# A nanobody interface with an SMc04008-like protein

## The starting design and its pose

The starting design was a nanobody (VHH) set against a largely helical surface of an SMc04008-like domain-containing protein. All structures and binding outcomes described here are predictions drawn from modelled interfaces, and none was measured.

Target sequence, possibly a single domain: MDDQTRIELEAAAFRTLRAHLMEKRTDVQNIDLMNLAGFCRNCLSRWYQEAANERGIDMSKDEAREIYYGMPYDDWKAQNQTAASAEQQRDFKKSFAENVGDKG

Starting nanobody: QVQLQESGGGLVQPGGSLRLSCAASGFTSIIYNMYWVRQAPEKGLEWVSTINLIFGSIYYKDSVKGRFTVSRDNAKNTLYLQMNSLKPEDAAQYYCATYFGRKDSSDYRGQGTQVTVSS

Modelled complex:
């Protein structure tokens, strides 16, 4: 397998992951993903931005979110996210500090 | 510089249909999304729909789901918005755009096309 084919396979796997989270499982809350796995949709958008910036593509946080979410983030939240419990918020603060911190 | 030109607006009765077109040209950089947005008098810009050019996904504001359909003709560099079952609240100036969010520059959208729904 050559490098170009390997890169294309990795990109296809990412597109499937994104579509699963954004289209098939819109019910899954960002806070629950973070509390379970230490990342959420916002992390995926940030990783895209970081990869772009490492390659000299000037990409802001807001641009990366638009690319990933395909709509204004506030509209996406209004359509897909529900209020978090106190326990979820407490667990989120811990998980975010451990996995994202000042990076995000 | 990207140039966007909307067309296809007009006056329709409630329940009627219109198809808007957005002719696009002059791309000098990668465009990640194309949007349909609208503005009613004395209101801010409202997001209506997106076609994501990187991932191929199409998204709609909940209030237009099932009534509006985005499509694209790549050979003509044209984005379409098919609007069915039009309601008085859909009346607005409609724009296609390559960026949304806090950027207010007209460089990211066309001149718009007016949709009027008479009751």
């Amino acid at each position: 397998m050559d490098d170009q084919t390997r890169i294309e396979l990795e990109a296809a796997a990412f597109r499937t992951l994104r579509a699963h989270l954004m289209e098939k499982r819109t019910d899954v809350q960002n806070i629950d993903l973070m509390n379970l796995a230490g990342f959420c949709r916002n992390c995926l958008s940030r990783w895209y931005q970081e990869a772009a910036n490492e390659r000299g593509i000037d990409m802001s946080k807001d641009e990366a979110r638009e690319i990933y979410y395909g709509m204004p983030y506030d509209d996406w939240k209004a359509q897909n996210q529900t209020a978090a419990s106190a326990e979820q918020q407490r667990d989120f603060k811990k998980s975010f500090a451990e996995n994202v911190g000042d990076k995000g | 510089q990207v140039q966007l030109q909307e067309s296809g607006g007009g006056l329709v009765q409630p329940g009627g249909s219109l198809r808007l077109s957005c002719a696009a040209s002059g791309f000098t950089s990668i465009i990640y999304n194309m949007y349909w947005v609208r503005q009613a008098p004395e209101k801010g810009l409202e997001w209506v729909s997106t076609i994501n050019l990187i991932f191929g996904s199409i998204y709609y504001k909940d209030s237009v789901k099932g009534r509006f359909t985005v499509s694209r003709d790549n050979a003509k560099n044209t984005l379409y918005l098919q609007m069915n079952s039009l309601k008085p609240e859909d009346a607005a100036q409609y724009y296609c755009a390559t960026y949304f969010g806090r950027k207010d520059s007209s460089d990211y959208r066309g001149q718009g096309t007016q949709v009027t729904v008479s009751s």

Residues are numbered sequentially along each chain, without an antibody numbering scheme. The nanobody lay across the end of a target helix carrying Glu66 and Ile67, and across the following loop, Gly70 to Pro72. Binder residues Asn33, Asn52 and Thr50 hydrogen bonded to the target backbone at Glu66, Ile67 and Gly70, respectively. Target Glu66 also bonded to the binder's Tyr35 and CDR3 backbone.

In CDR2, Phe55 rested against target Phe14, Arg15, Arg18 and Ile67, while Tyr59 bonded to target Arg18 and Glu23. From the framework, Trp47 covered target Met71, Pro72 and Asp75, Lys61 paired with that aspartate, and the binder's Asp62 bonded to target Gln79. Each step modified the best design so far, the current lead, and was judged against it.

## CDR2 and the residues around target Glu66

Step 1 put aspartate in place of Gly56 in CDR2 and was predicted to stabilize the complex. The glycine had made no steady contact, whereas the aspartate just reached target Arg15, and binder Ile54 gained packing against target Ile67. A negative charge near the arginine plausibly helped. The change was carried forward.

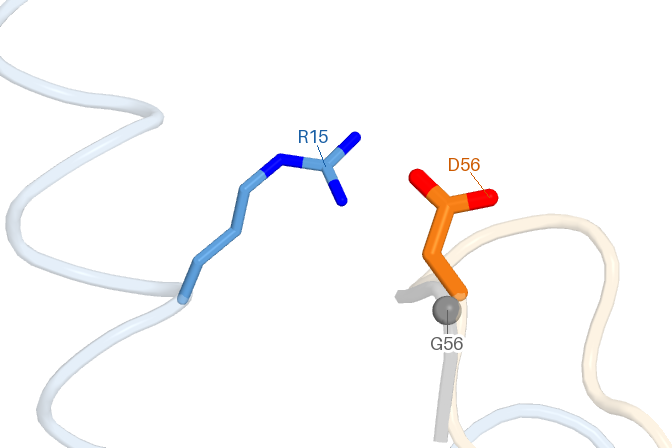
Aspartate in place of Gly56 near target Arg15, with the old side chain in gray, the new one in orange and target residues in blue. These views use one predicted model apiece and draw its polar contacts as dashes; a bond that most other predictions lack is treated as absent in the text.

In step 2, phenylalanine in place of both Tyr35 and Asn52, with leucine in place of Phe100, was predicted to be strongly deleterious. No reliable pose emerged. The new phenylalanines could not supply the side-chain hydrogen bonds to target Glu66 and the Ile67 backbone, which may explain the loss.

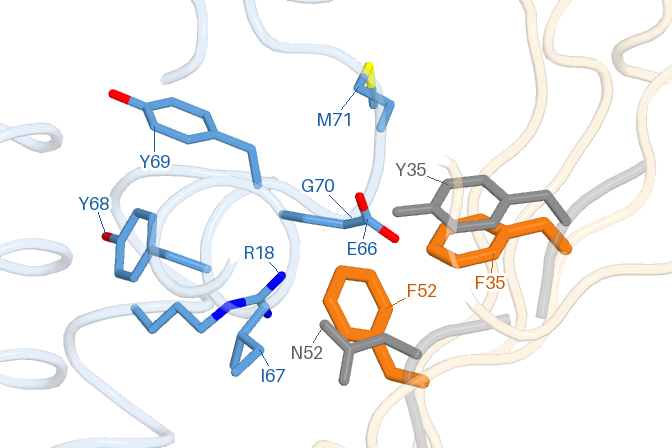
Phenylalanine in place of Asn52 and Tyr35, with target Arg18 and Glu66 to Met71.

Step 3 combined valine in place of Ile54, alanine in place of Gly101 and arginine in place of Lys103, and was expected to give a stronger binder. Valine kept the backbone bond to target Arg15 and the packing on Ile67, alanine kept the backbone bond to target Glu66, and position 103 still made no steady contact. These contacts did not explain the gain. All three changes entered the current lead.

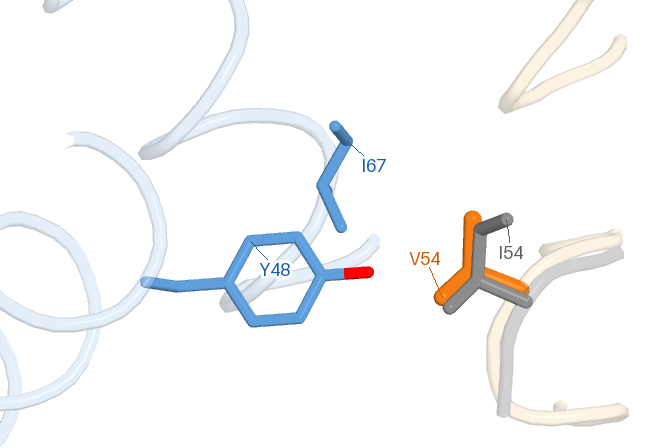
Valine in place of Ile54, beside target Tyr48 and Ile67.

## Facing the target loop at Gly70

With phenylalanine in place of Asn33 and leucine in place of Tyr59, step 4 was predicted to destabilize the complex severely. The nanobody could not be placed with confidence. Both new side chains were nonpolar, so the bonds to the target's Glu66 backbone, Arg18 and Glu23 were presumably forfeited.

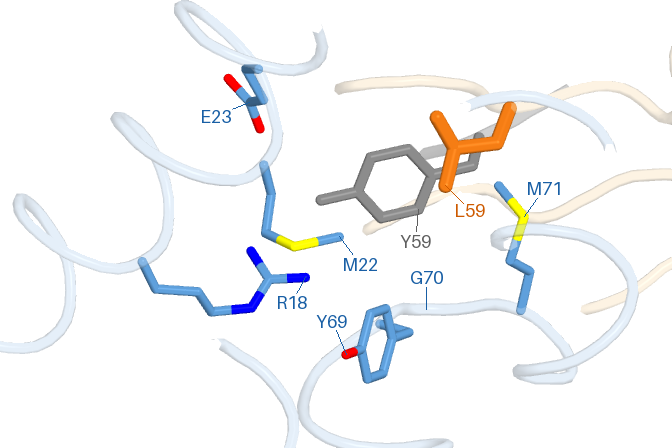
Leucine in place of Tyr59, near target Arg18, Glu23, Gly70 and Met71.

Step 5 introduced asparagine in place of Tyr35, aspartate in place of Val54 and histidine in place of Tyr59, and was predicted to be deleterious. Asp54 formed a salt bridge with target Arg15 but gave up Ile67, Asn35 lost the bond to target Glu66, and His59 retained only packing on target Met71. Binder Thr50 and Asn52 also lost their bonds to the target backbone. New contacts, including a bond from binder Tyr32 to target Tyr48, apparently did not compensate.

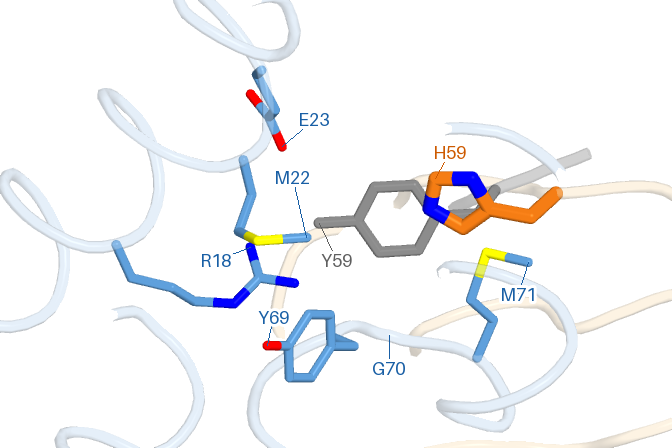
Histidine in place of Tyr59, near target Arg18, Glu23, Gly70 and Met71.

Asparagine in place of Tyr35 returned in step 6, alongside phenylalanine in place of Tyr99, and the pair was predicted to be neutral. Asn35 only grazed target Glu66, and binder Tyr59 lost contact with target Glu23. Phe99 still lay against target Glu63 and Glu66 and added Ile67, while binder Ala101 reached target Asp62. The Tyr35 hydrogen bond thus seemed either dispensable or offset by new packing. The current lead was retained.

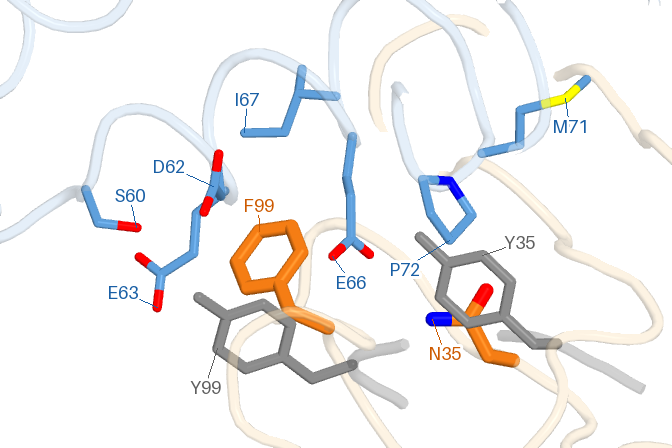
Phenylalanine in place of Tyr99 and asparagine in place of Tyr35, with target Glu63, Glu66, Ile67 and Pro72.

Step 7, with tyrosine in place of Thr50 and arginine in place of Tyr59, was expected to give a much weaker binder. It yielded no trustworthy pose. Thr50 had sat against target Gly70 and bonded to its backbone, probably leaving little room for a ring, and Arg59 may have been repelled by target Arg18.

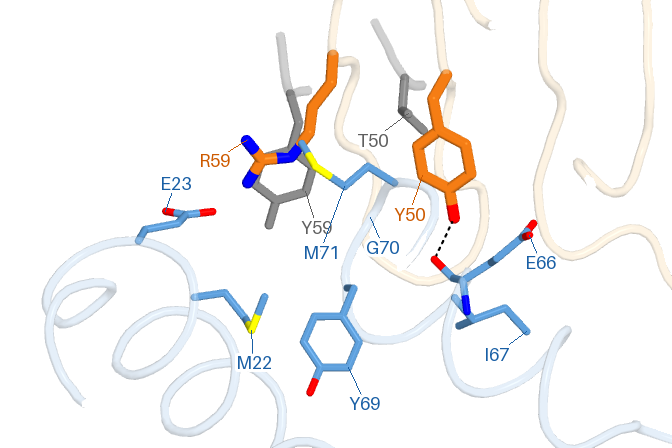
Arginine in place of Tyr59 and tyrosine in place of Thr50, around target Glu23, Gly70 and Met71.

In step 8, glutamine in place of both Asn33 and Thr50, with arginine in place of Tyr35, was predicted to destabilize the complex greatly. The pose was again uncertain. The original residues had bonded to target Glu66 and Gly70. Their replacements were still polar, which suggested that length and geometry mattered as well as the ability to hydrogen bond.

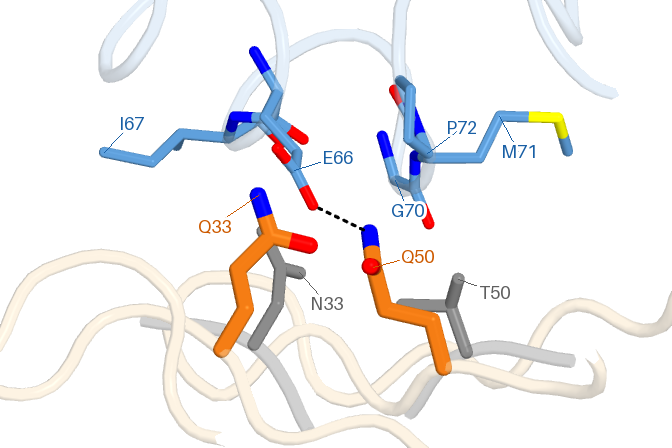
Glutamine in place of Thr50 and Asn33, facing target Glu66, Ile67 and Gly70 to Pro72.

Step 9 put leucine in place of Met34 and asparagine in place of Tyr59, and was predicted to be beneficial. Position 34 made no steady contact before or after. Asn59 exchanged the tyrosine's bonds to target Arg18 and Glu23 for a bond to the Gly70 backbone, while staying against Met71. Binder Tyr35, Asn52 and Tyr99 gained packing on target Pro72, Gly70 and Asp62, respectively, although binder Lys61 lost its salt bridge. The shorter side chain may have allowed a closer fit, but an internal effect of Leu34 could not be excluded. Both changes were kept.

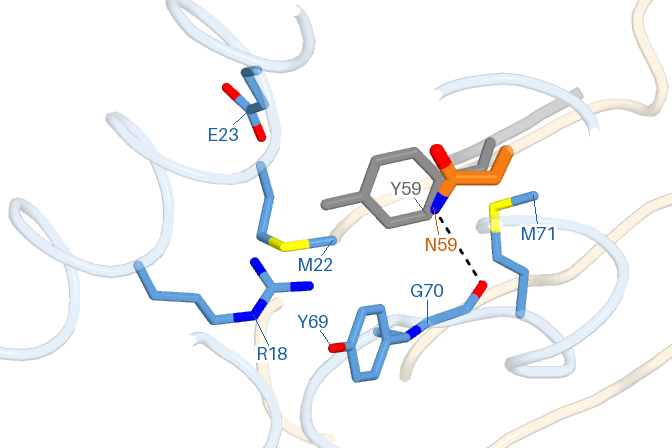
Asparagine in place of Tyr59, near target Arg18, Glu23, Gly70 and Met71.

Tryptophan in place of Val54, phenylalanine in place of Asn59 and histidine in place of Phe100 made up step 10, which was predicted to be strongly deleterious. Trp54 packed against target Tyr48 and Ile67 but lost the backbone bond to Arg15. Phe59 covered target Gly70 and Met71 without hydrogen bonding, while His100 preserved its predecessor's contacts. Added aromatic surface seemed a poor exchange for the lost bonds, even with binder Lys61 again paired to target Asp75.

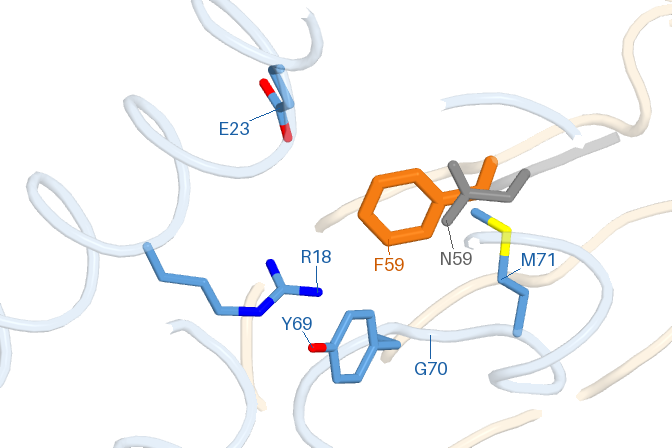
Phenylalanine in place of Asn59, near target Arg18, Glu23, Gly70 and Met71.

Step 11 paired aspartate in place of Thr50 with isoleucine in place of Phe100, and a far weaker binder was expected. No dependable pose was obtained. A carboxylate cannot donate a hydrogen bond as the threonine hydroxyl may have done to target Gly70, and isoleucine lacks the flat ring that had met target Pro72. Either could have been responsible.

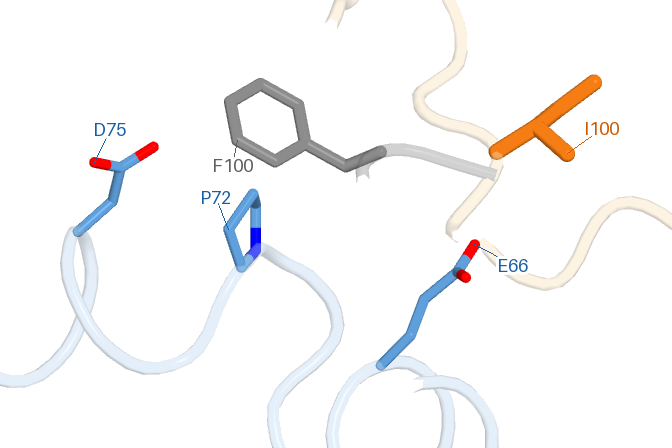
Isoleucine in place of Phe100, with target Glu66, Pro72 and Asp75.

## Contacts along the target helices

In step 12, leucine in place of Tyr32 and glycine in place of Tyr99 were predicted to destabilize the complex markedly. Leu32 held target Ile67 but no longer reached Met59. Tyr99 had bonded to target Ser60 and lain along Asp62, Glu63 and Glu66, and glycine kept none of this. Binder Asn59 also lost its bond to target Gly70, suggesting that the loosening spread across the interface.

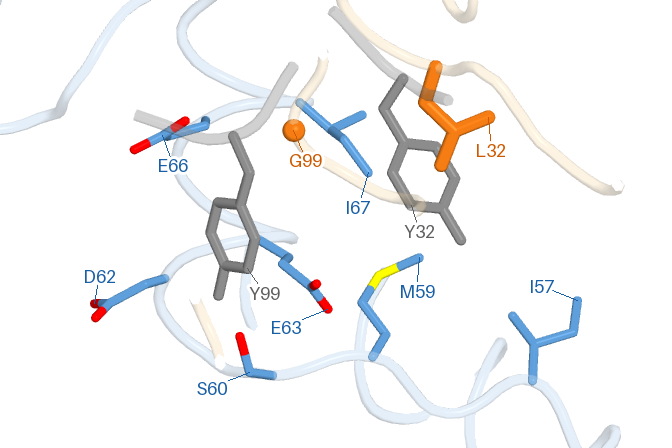
Glycine in place of Tyr99 and leucine in place of Tyr32, along target Met59, Ser60, Glu63, Glu66 and Ile67.

Step 13 brought serine in place of Thr50, threonine in place of Phe55 and leucine in place of Phe100, and was predicted to be highly deleterious. Ser50 and Leu100 kept the hydrogen bonds at their positions. Thr55 bonded to target Glu23 but abandoned the ring's packing on Phe14, Arg15, Arg18 and Ile67. The pose shifted, and binder Asn33 lost its bond to target Glu66. Removal of the Phe55 ring was a likely cause, though it was not tested alone.

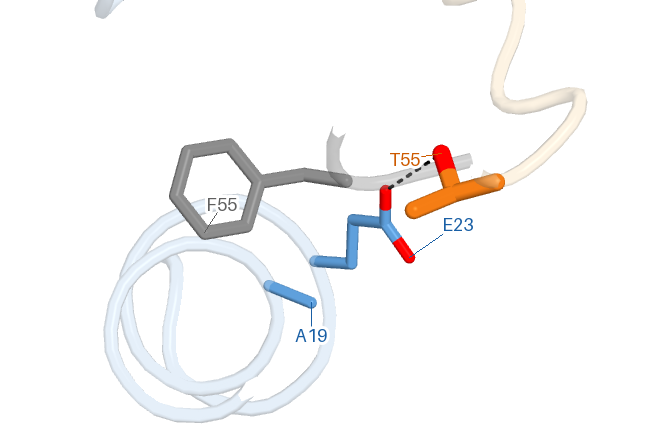
Threonine in place of Phe55 near target Ala19 and Glu23, with the old binder laid onto the new pose.

With aspartate in place of Asn52, isoleucine in place of Val54 and methionine in place of Tyr99, step 14 was expected to produce a much weaker binder. Asp52 traded the bond to the target's Ile67 backbone for a salt bridge with Arg18, and Met99 touched only target Glu63. Ile54, present in earlier leads, matched the valine's contacts, making the other two changes the likelier causes.

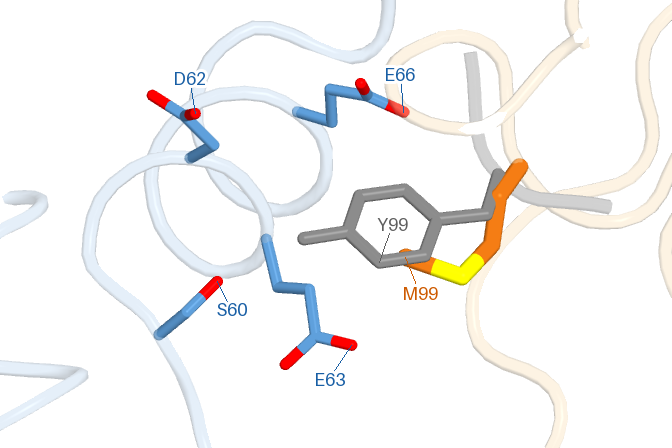
Methionine in place of Tyr99, beside target Ser60, Asp62, Glu63 and Glu66.

Step 15, histidine in place of Asn33 with lysine in place of Ala101, was predicted to destabilize the complex sharply. His33 leaned on target Glu66 without bonding to its backbone, and Lys101 lost the alanine's contacts with target Asp62 and Glu66. The hydrogen bonds of binder Thr50 and Tyr99 also disappeared, as though the larger side chains had disturbed a close fit.

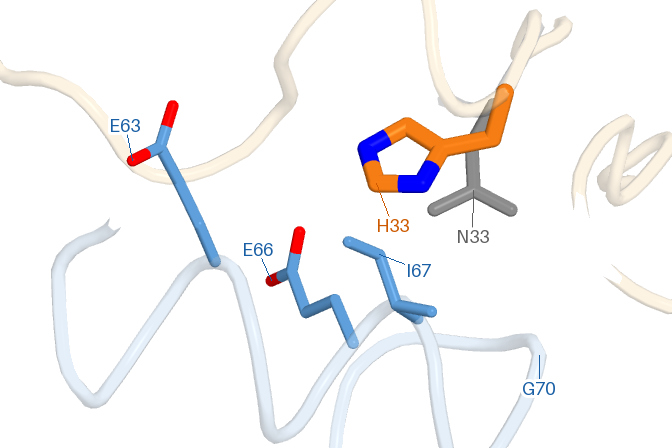
Histidine in place of Asn33, facing target Glu63, Glu66, Ile67 and Gly70.

## The margins of CDR1 and CDR2

In step 16, serine in place of Ile30 and leucine in place of Tyr32 were predicted to be deleterious. Position 30 had no steady contact in either form. Leu32 again kept target Ile67 and lost Met59, and binder Asn33 no longer bonded to target Glu66. Together with step 12, this suggested that the tyrosine's reach was useful.

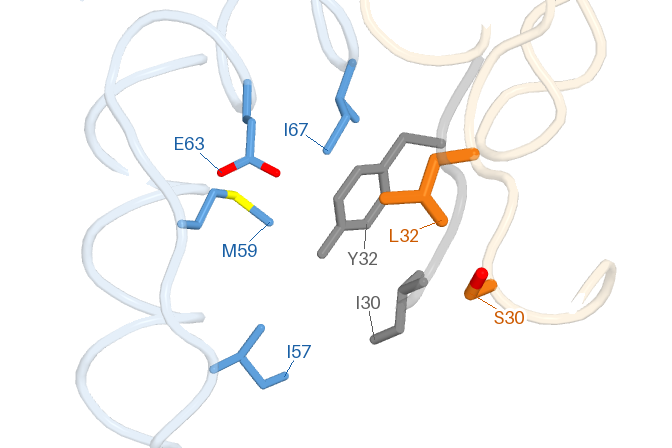
Leucine in place of Tyr32 and serine in place of Ile30, near target Ile57, Met59, Glu63 and Ile67.

Step 17 put aspartate in place of Ser57 and was predicted to be neutral. The serine had only brushed target Arg18 and Glu23, whereas the aspartate formed a salt bridge with Arg18. The cost of shedding water, or repulsion from Glu23, may have cancelled that attraction. The change was not adopted.

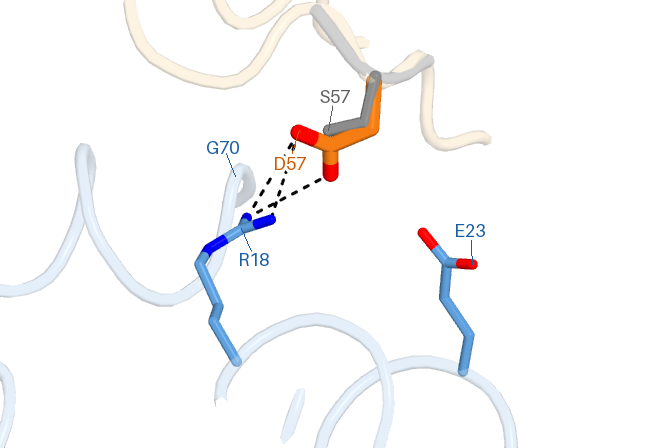
Aspartate in place of Ser57, with target Arg18, Glu23 and Gly70.

## The interface as a whole

The best design came from step 9 and carried Leu34, Val54, Asp56, Asn59, Ala101 and Arg103. It was expected to be a far stronger binder than the starting nanobody. Its interface was modelled with confidence and included a salt bridge from binder Asp56 to target Arg15.

Final nanobody: QVQLQESGGGLVQPGGSLRLSCAASGFTSIIYNLYWVRQAPEKGLEWVSTINLVFDSINYKDSVKGRFTVSRDNAKNTLYLQMNSLKPEDAAQYYCATYFARRDSSDYRGQGTQVTVSS

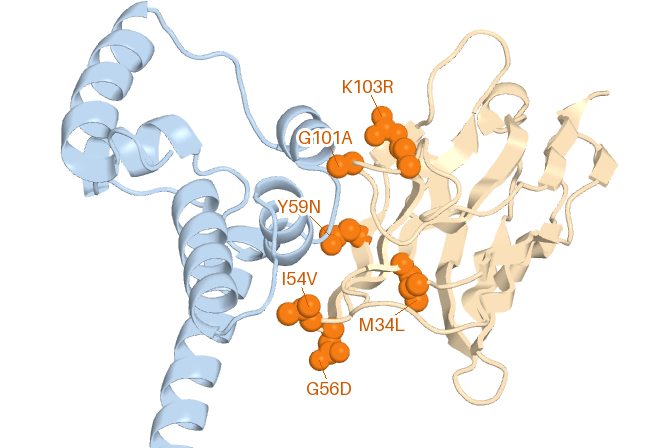
The whole final complex, with the target in pale blue, the binder in pale orange and side chains that differ from the start as orange spheres.

The predictions favored compact, uncharged polar side chains against the target backbone from Glu66 to Gly70, namely asparagine at binder positions 33, 52 and 59 and threonine at 50. Around these they favored aromatic packing, with Tyr32 on target Met59 and Ile67, Phe55 between the target helices, Phe100 on target Pro72, and tyrosine or phenylalanine at 99. A small residue at 101, a branched aliphatic residue at 54 and aspartate at 56 completed the pattern. Position 35 tolerated asparagine in one combination, and framework Trp47 and Asp62 kept their contacts but were never varied.

The predictions disfavored bulky or charged replacements at binder positions 33, 50 and 52, lysine at 101, and loss of the rings at 32, 55, 99 and 100, although these conclusions rest on changes made in combination. New salt bridges to the target's arginines were no dependable gain, and designs that acquired them at the expense of hydrogen bonds to the target backbone were expected to bind more weakly.